Nanobody variants against an Acinetobacter tandoii phage tail assembly chaperone

Target, the phage tail assembly chaperone: MNTANAIALPNLASLFLAAADNREIETHEIEGLGKVGIKKLSIAARDEWVASEKHSTICLLQNAVCDPDTGSLVLKEIELERLKELPTTIVDSLIEKIFKHNGMKTVKDLREEQQSEELKNSKADQS

Starting nanobody binder, numbered sequentially like the target: QVKLQESGGGLVQPGGSLRLSCASSVPVRVFNVMGWYRQAPGKQRELVAGIYSDLGTYYADSVKGRFTISRDDAKNTVFLQMNSLTTEDTAVYYCNAIRELLGVVFNYWGQGTQVTVSS

All structures and outcomes here were computed by comparing predicted interfaces, and none was measured.

Variant 1. I98G/E100R changed the binder's CDR3, where Ile98 grazed target Ser116 and Leu119, and Glu100 formed a salt bridge with target Lys120. Predicted binding was strongly disfavoured. No reliable complex emerged. Arginine may have repelled Lys120, and glycine may have loosened the loop's base.

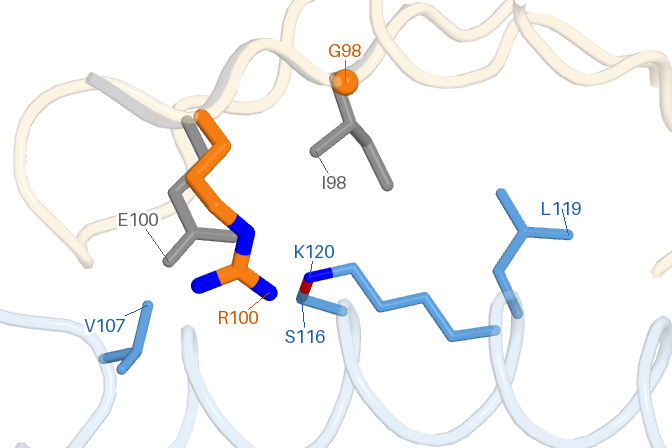
I98G/E100R overlaid on the earlier pose near target Ser116, Leu119 and Lys120, with old side chains gray, new ones orange and target residues blue. Throughout, dashed lines are the polar contacts of just the one model drawn; the discussion ignores those that don't recur across predictions.

Variant 2. G56Y/G103S/V104I altered Gly56 in CDR2, which had no steady contact, and two CDR3 residues. Gly103 shared a backbone hydrogen bond with target Val107, and Val104 lay against target Phe99. The predicted effect was a large reduction in binding, with placement uncertain. The hydrogen bond may need a backbone shape that glycine adopts most easily.

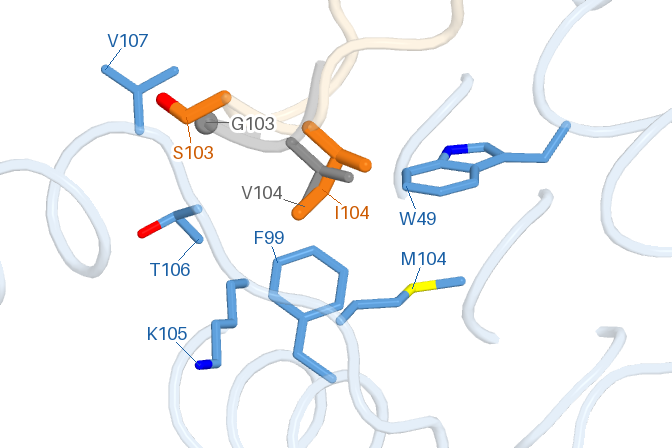
G103S/V104I near target Phe99 and Val107.

Variant 3. G56V/E100R/F106N replaced the binder's noncontacting Gly56, salt-bridging Glu100 and CDR3 Phe106, which rested on target Arg46, Trp49 and Val50. The computed outcome was a steep decline, and the binder found no dependable position. Small, polar asparagine would cover that greasy helix face poorly, though the charge reversal could also have contributed.

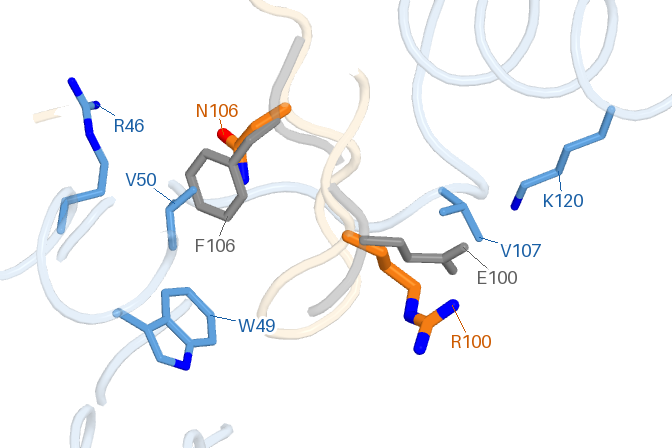
E100R/F106N overlaid on the earlier pose near target Arg46, Trp49, Val50 and Lys120.

Variant 4. Y52I/Y58F/V105I changed both CDR2 tyrosines and a CDR3 valine. Tyr52 lay against target Leu119 and Lys123 and hydrogen-bonded to their backbone, Tyr58 touched target Ser122 and Gln126, and Val105 met target Val107. Predicted affinity was roughly preserved. Ile105 kept its partner and binder Arg29 added packing against target Glu53. Both CDR2 positions lost contact, suggesting that the target's C-terminal tail contributed little.

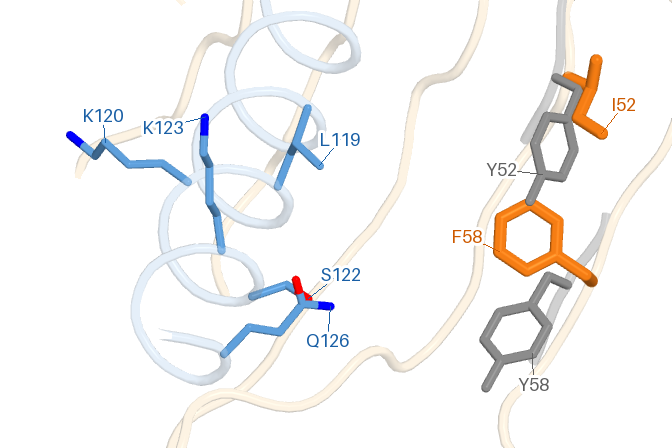
Y52I/Y58F near target Leu119, Ser122, Lys123 and Gln126.

Variant 5. V30T/L101S/N107K replaced CDR1 Val30, which touched target Glu53, CDR3 Leu101, which covered target Trp49 and Val50, and the binder's noncontacting Asn107. The model indicated much lower affinity and gave no trustworthy arrangement. Serine would leave that hydrophobic patch largely uncovered, a plausible cause among the three substitutions.

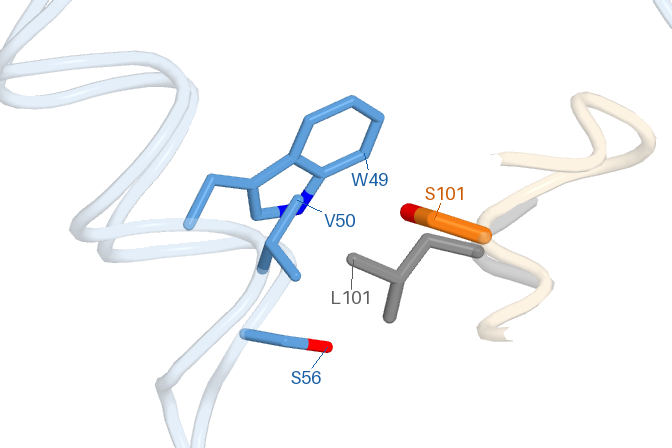
L101S overlaid on the earlier pose near target Trp49 and Val50.

Variant 6. P27Y/L101D changed CDR1 Pro27, next to target Glu53, and binder Leu101, on target Trp49 and Val50. Predicted binding worsened greatly, and the docking was unresolved. Burying aspartate against nonpolar groups is costly, and losing proline may also have relaxed CDR1.

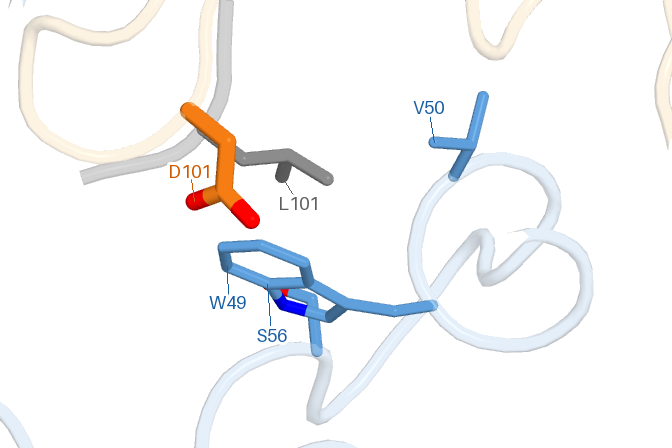
L101D overlaid on the earlier pose near target Trp49 and Val50.

Variant 7. T57V/Y58H altered CDR2, where Thr57 brushed target Gln126 and Tyr58 touched target Ser122 and Gln126. The predicted interaction was essentially unaffected, and the starting sequence remained the working design. Neither new residue held a contact, again suggesting that the tail was dispensable.

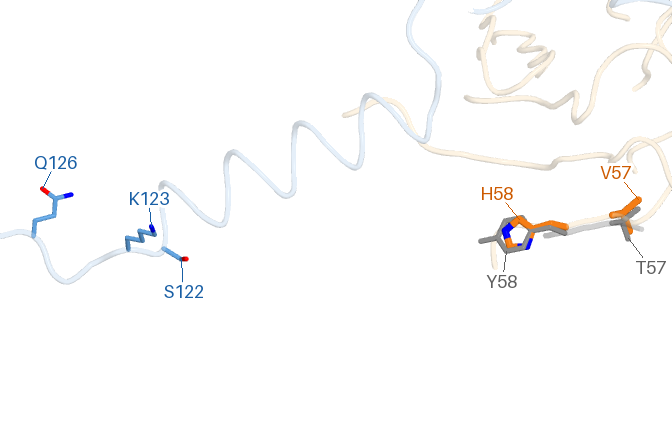
T57V/Y58H near target Ser122 and Gln126.

Variant 8. R29Q/L101Y/Y108R replaced CDR1 Arg29, salt-bridged to target Glu53, and CDR3 Leu101 and Tyr108. Both of these touched target Val50, and Leu101 also met target Trp49. The computed effect was a large reduction in binding, without a credible pose. Glutamine could not keep the charge pair, and tyrosine may have been too bulky for leucine's place.

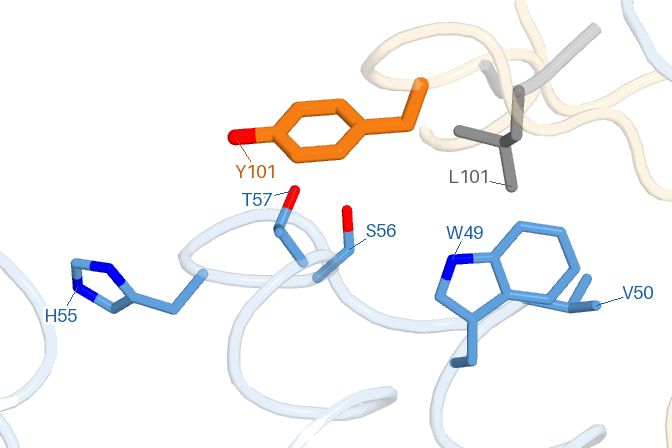
L101Y near target Trp49, Val50 and Ser56.

Variant 9. V26I/N32D changed CDR1, where Val26 touched target Ala51 and Asn32 had no steady partner. The outcome was a predicted improvement, and this became the working design. Ile26 reached target Val50 as well as Ala51, while Asp32 made no lasting contact. The extra carbon may have helped cover the helix, but the pose also shifted, leaving the cause uncertain.

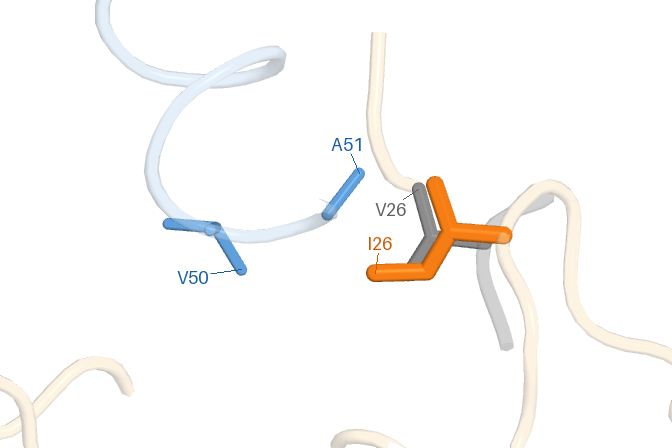
V26I near target Val50 and Ala51.

Variant 10. Y52N/R99Y replaced binder Tyr52, now clear of the target, and CDR3 Arg99, which lay on target Val50 and hydrogen-bonded to the backbone of target Val50 and Ser52. Modelled affinity fell sharply, and no bound position was reliable. Arginine can donate hydrogen bonds to several carbonyls at a helix end, which tyrosine probably could not reproduce.

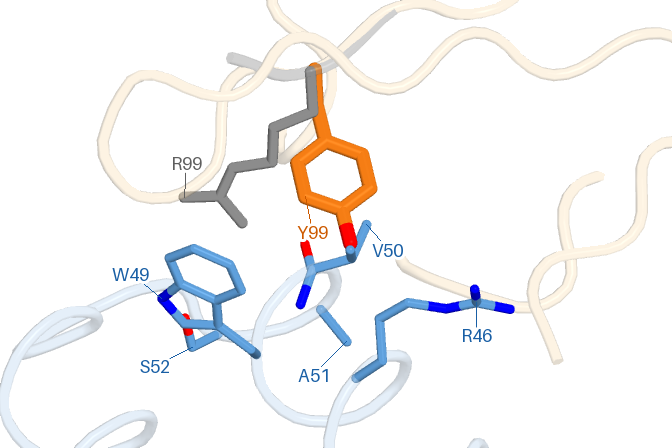
R99Y overlaid on the earlier pose near target Val50 and Ser52.

Variant 11. L102F/F106L exchanged two CDR3 hydrophobes. Leu102 nestled among target Trp49, Ile95 and Phe99, and Phe106 covered target Arg46, Trp49 and Val50. The model suggested much weaker binding and could not settle the complex. Since the composition was unchanged, shape probably mattered at one or both sites.

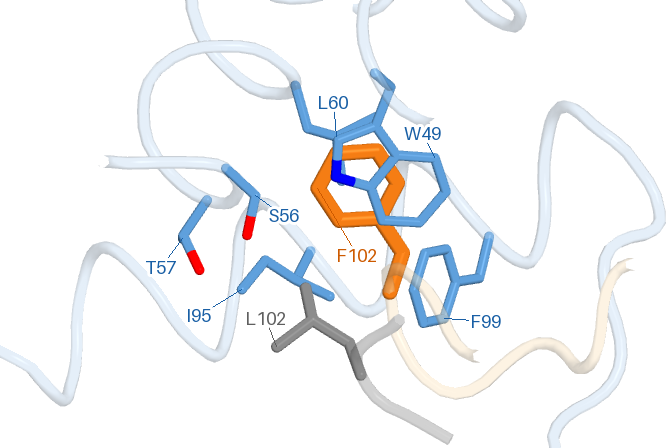
L102F overlaid on the earlier pose near target Trp49, Ile95 and Phe99.

Variant 12. Y58L/E100I/L102V changed the binder's now noncontacting Tyr58, its Glu100, which by then only skimmed target Val107, and Leu102, in the pocket of target Trp49, Ile95 and Phe99. Predicted binding was far worse, with no convincing placement. Valine may have been too short for the pocket, and isoleucine at 100 may have disturbed the loop.

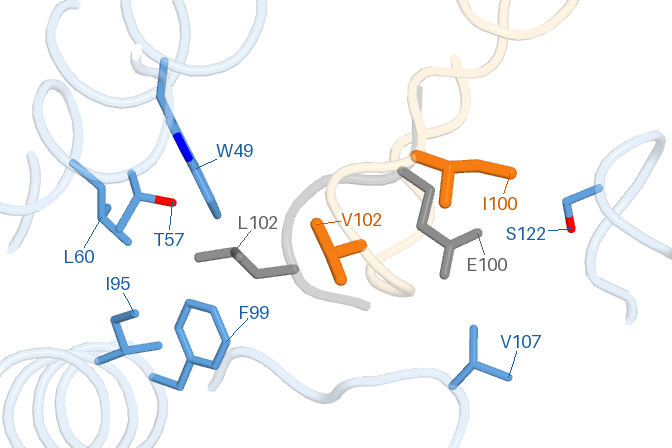
E100I/L102V overlaid on the earlier pose near target Trp49, Ile95, Phe99 and Val107.

Variant 13. F31W/T57P replaced CDR1 Phe31 and CDR2 Thr57, neither in steady contact with the target. Predicted interaction was favoured, and the pair entered the working design. Trp31 reached target Val50, while Pro57 made no contact. Binder Leu101 left Val50, and binder Gln1 lost its backbone hydrogen bond to target Asp47. The larger ring may have compensated, though proline's share was not isolated.

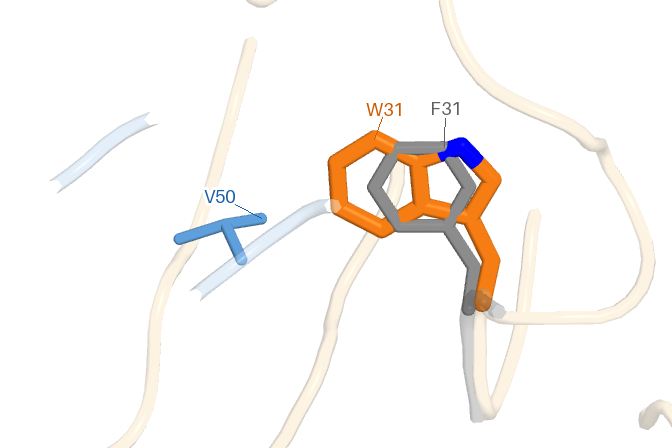
F31W near target Val50.

Variant 14. G56S/I98R/V104Y changed the binder's noncontacting Gly56 and Ile98, along with Val104, which touched target Phe99 and Thr106. The computed effect was an improvement, and all three joined the working design. Tyr104 hydrogen-bonded to target Arg46 and lay against target Arg46, Trp49, Phe99 and Met104. Ser56 and Arg98 had no steady partners. Binder Val2 and Tyr108 left target Val50, and Leu102 left target Phe99. A ring that filled the groove and offered a hydroxyl was the likeliest explanation, though it was not tested alone.

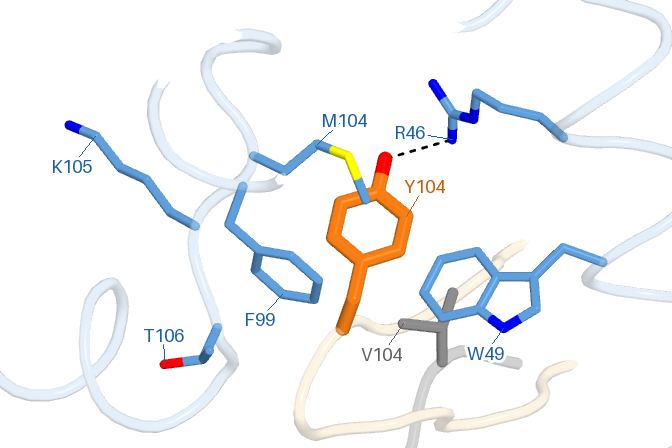
V104Y near target Arg46, Trp49, Phe99 and Met104.

Variant 15. E100I/G103S altered binder Glu100, at the edge of target Val107, and Gly103, backbone-bonded to that residue. The outcome was a large predicted decline. Ile100 had no contact, Ser103 only grazed Val107, and Tyr104 lost target Arg46 and Trp49. Binder Val30, Leu102 and Tyr108 picked up target Ala51, Phe99 and Val50, respectively. The loop tip appeared to have moved, consistent with a need for glycine, although every variant changing Glu100 had also fared badly.

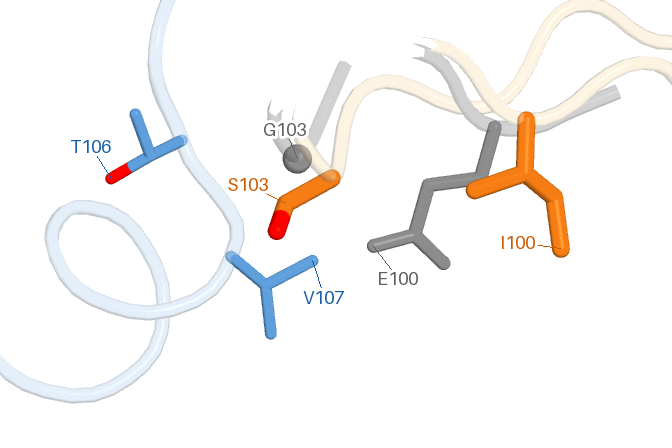
E100I/G103S near target Thr106 and Val107.

Variant 16. I26V/L102N/Y104R replaced binder Ile26, on target Ala51, Leu102, on target Trp49 and Ile95, and Tyr104, in the groove by target Arg46. Expected affinity dropped steeply, and the complex was poorly defined. Asparagine would put an amide into a hydrophobic pocket, and arginine would bring a like charge toward Arg46.

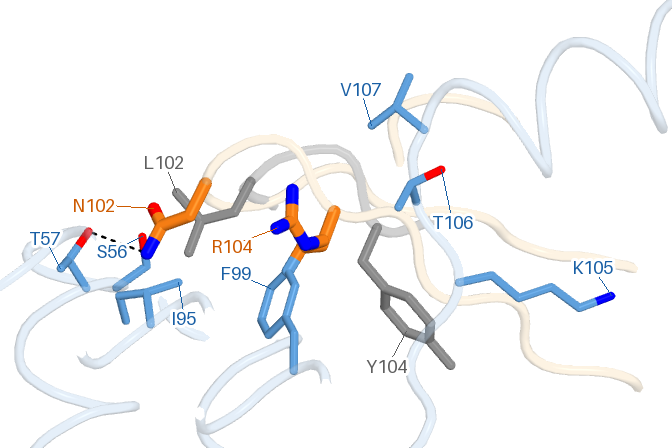
L102N/Y104R near target Ile95, Phe99 and Val107.

Variant 17. R99L/V105M changed binder Arg99, hydrogen-bonded to the backbone of target Val50 and Ser52, and Val105, against target Val107. The model pointed to much lower affinity and offered no secure docking. Leucine's side chain cannot donate hydrogen bonds, and methionine lacks the β-branching that may have kept the loop extended.

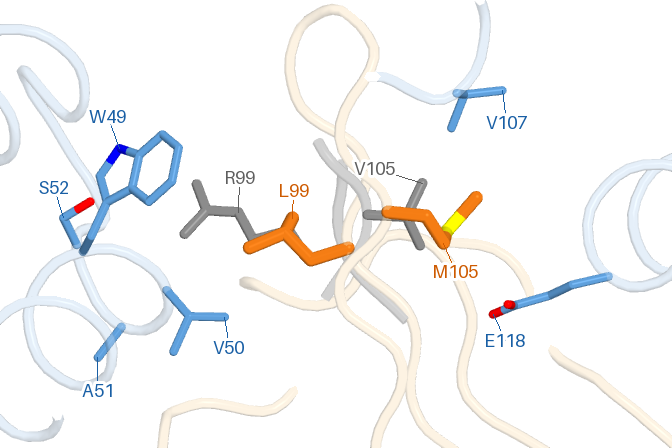
R99L/V105M overlaid on the earlier pose near target Val50, Ser52 and Val107.

Variant 18. V105W/N107S replaced binder Val105, beside target Val107, and the binder's noncontacting Asn107. Predicted binding worsened greatly. Neither new residue held a contact, Gly103 lost its bond to target Val107, and Tyr104 lost target Arg46. Binder Leu101 and Leu102 regained target Val50 and Phe99, respectively, and Tyr108 hydrogen-bonded to target Asp47. Tryptophan was probably too large where valine and isoleucine had fitted.

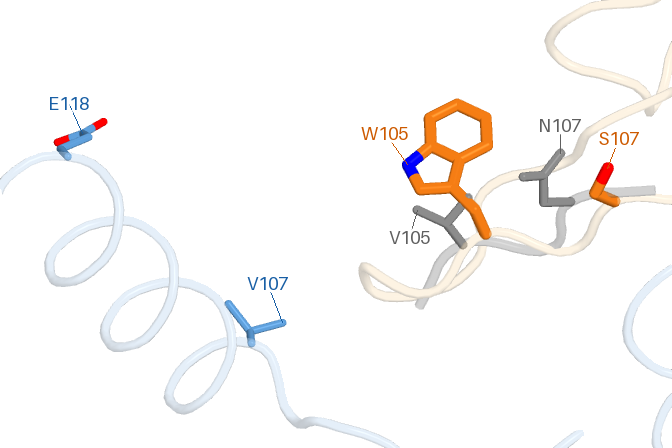
V105W/N107S near target Val107 and Glu118.

The best design was variant 14, carrying V26I/F31W/N32D/G56S/T57P/I98R/V104Y. It had a confidently modelled interface and was predicted to bind far better than the starting nanobody.

Final sequence: QVKLQESGGGLVQPGGSLRLSCASSIPVRVWDVMGWYRQAPGKQRELVAGIYSDLSPYYADSVKGRFTISRDDAKNTVFLQMNSLTTEDTAVYYCNARRELLGYVFNYWGQGTQVTVSS

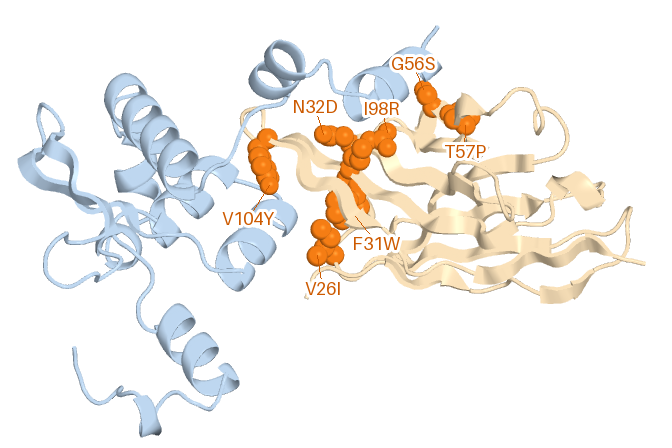
The final complex, with the target pale blue, the binder pale orange and side chains that differ from the start as orange spheres.

The predictions favoured a binder whose CDR3 covers the target's hydrophobic surface around Trp49, Val50, Ile95 and Phe99, though no substitution was tested singly. In the binder, that meant leucines at 101 and 102, phenylalanine at 106, and tyrosine at 104 reaching target Arg46. Arginine at 99 bonded to the backbone of target Val50 and Ser52, while glycine at 103 and a β-branched residue at 105 held target Val107. In CDR1, the favoured set was Ile26 on target Ala51, Trp31 on target Val50, and Arg29 paired with target Glu53.

The predictions disfavoured variants with polar or resized residues at binder positions 101, 102 and 106, serine at 103, arginine at 104, or methionine or tryptophan at 105. They also argued against replacing Arg99 or Glu100, although contacts did not explain the latter once its salt bridge had gone. CDR2 contacts with the target's tail appeared unnecessary.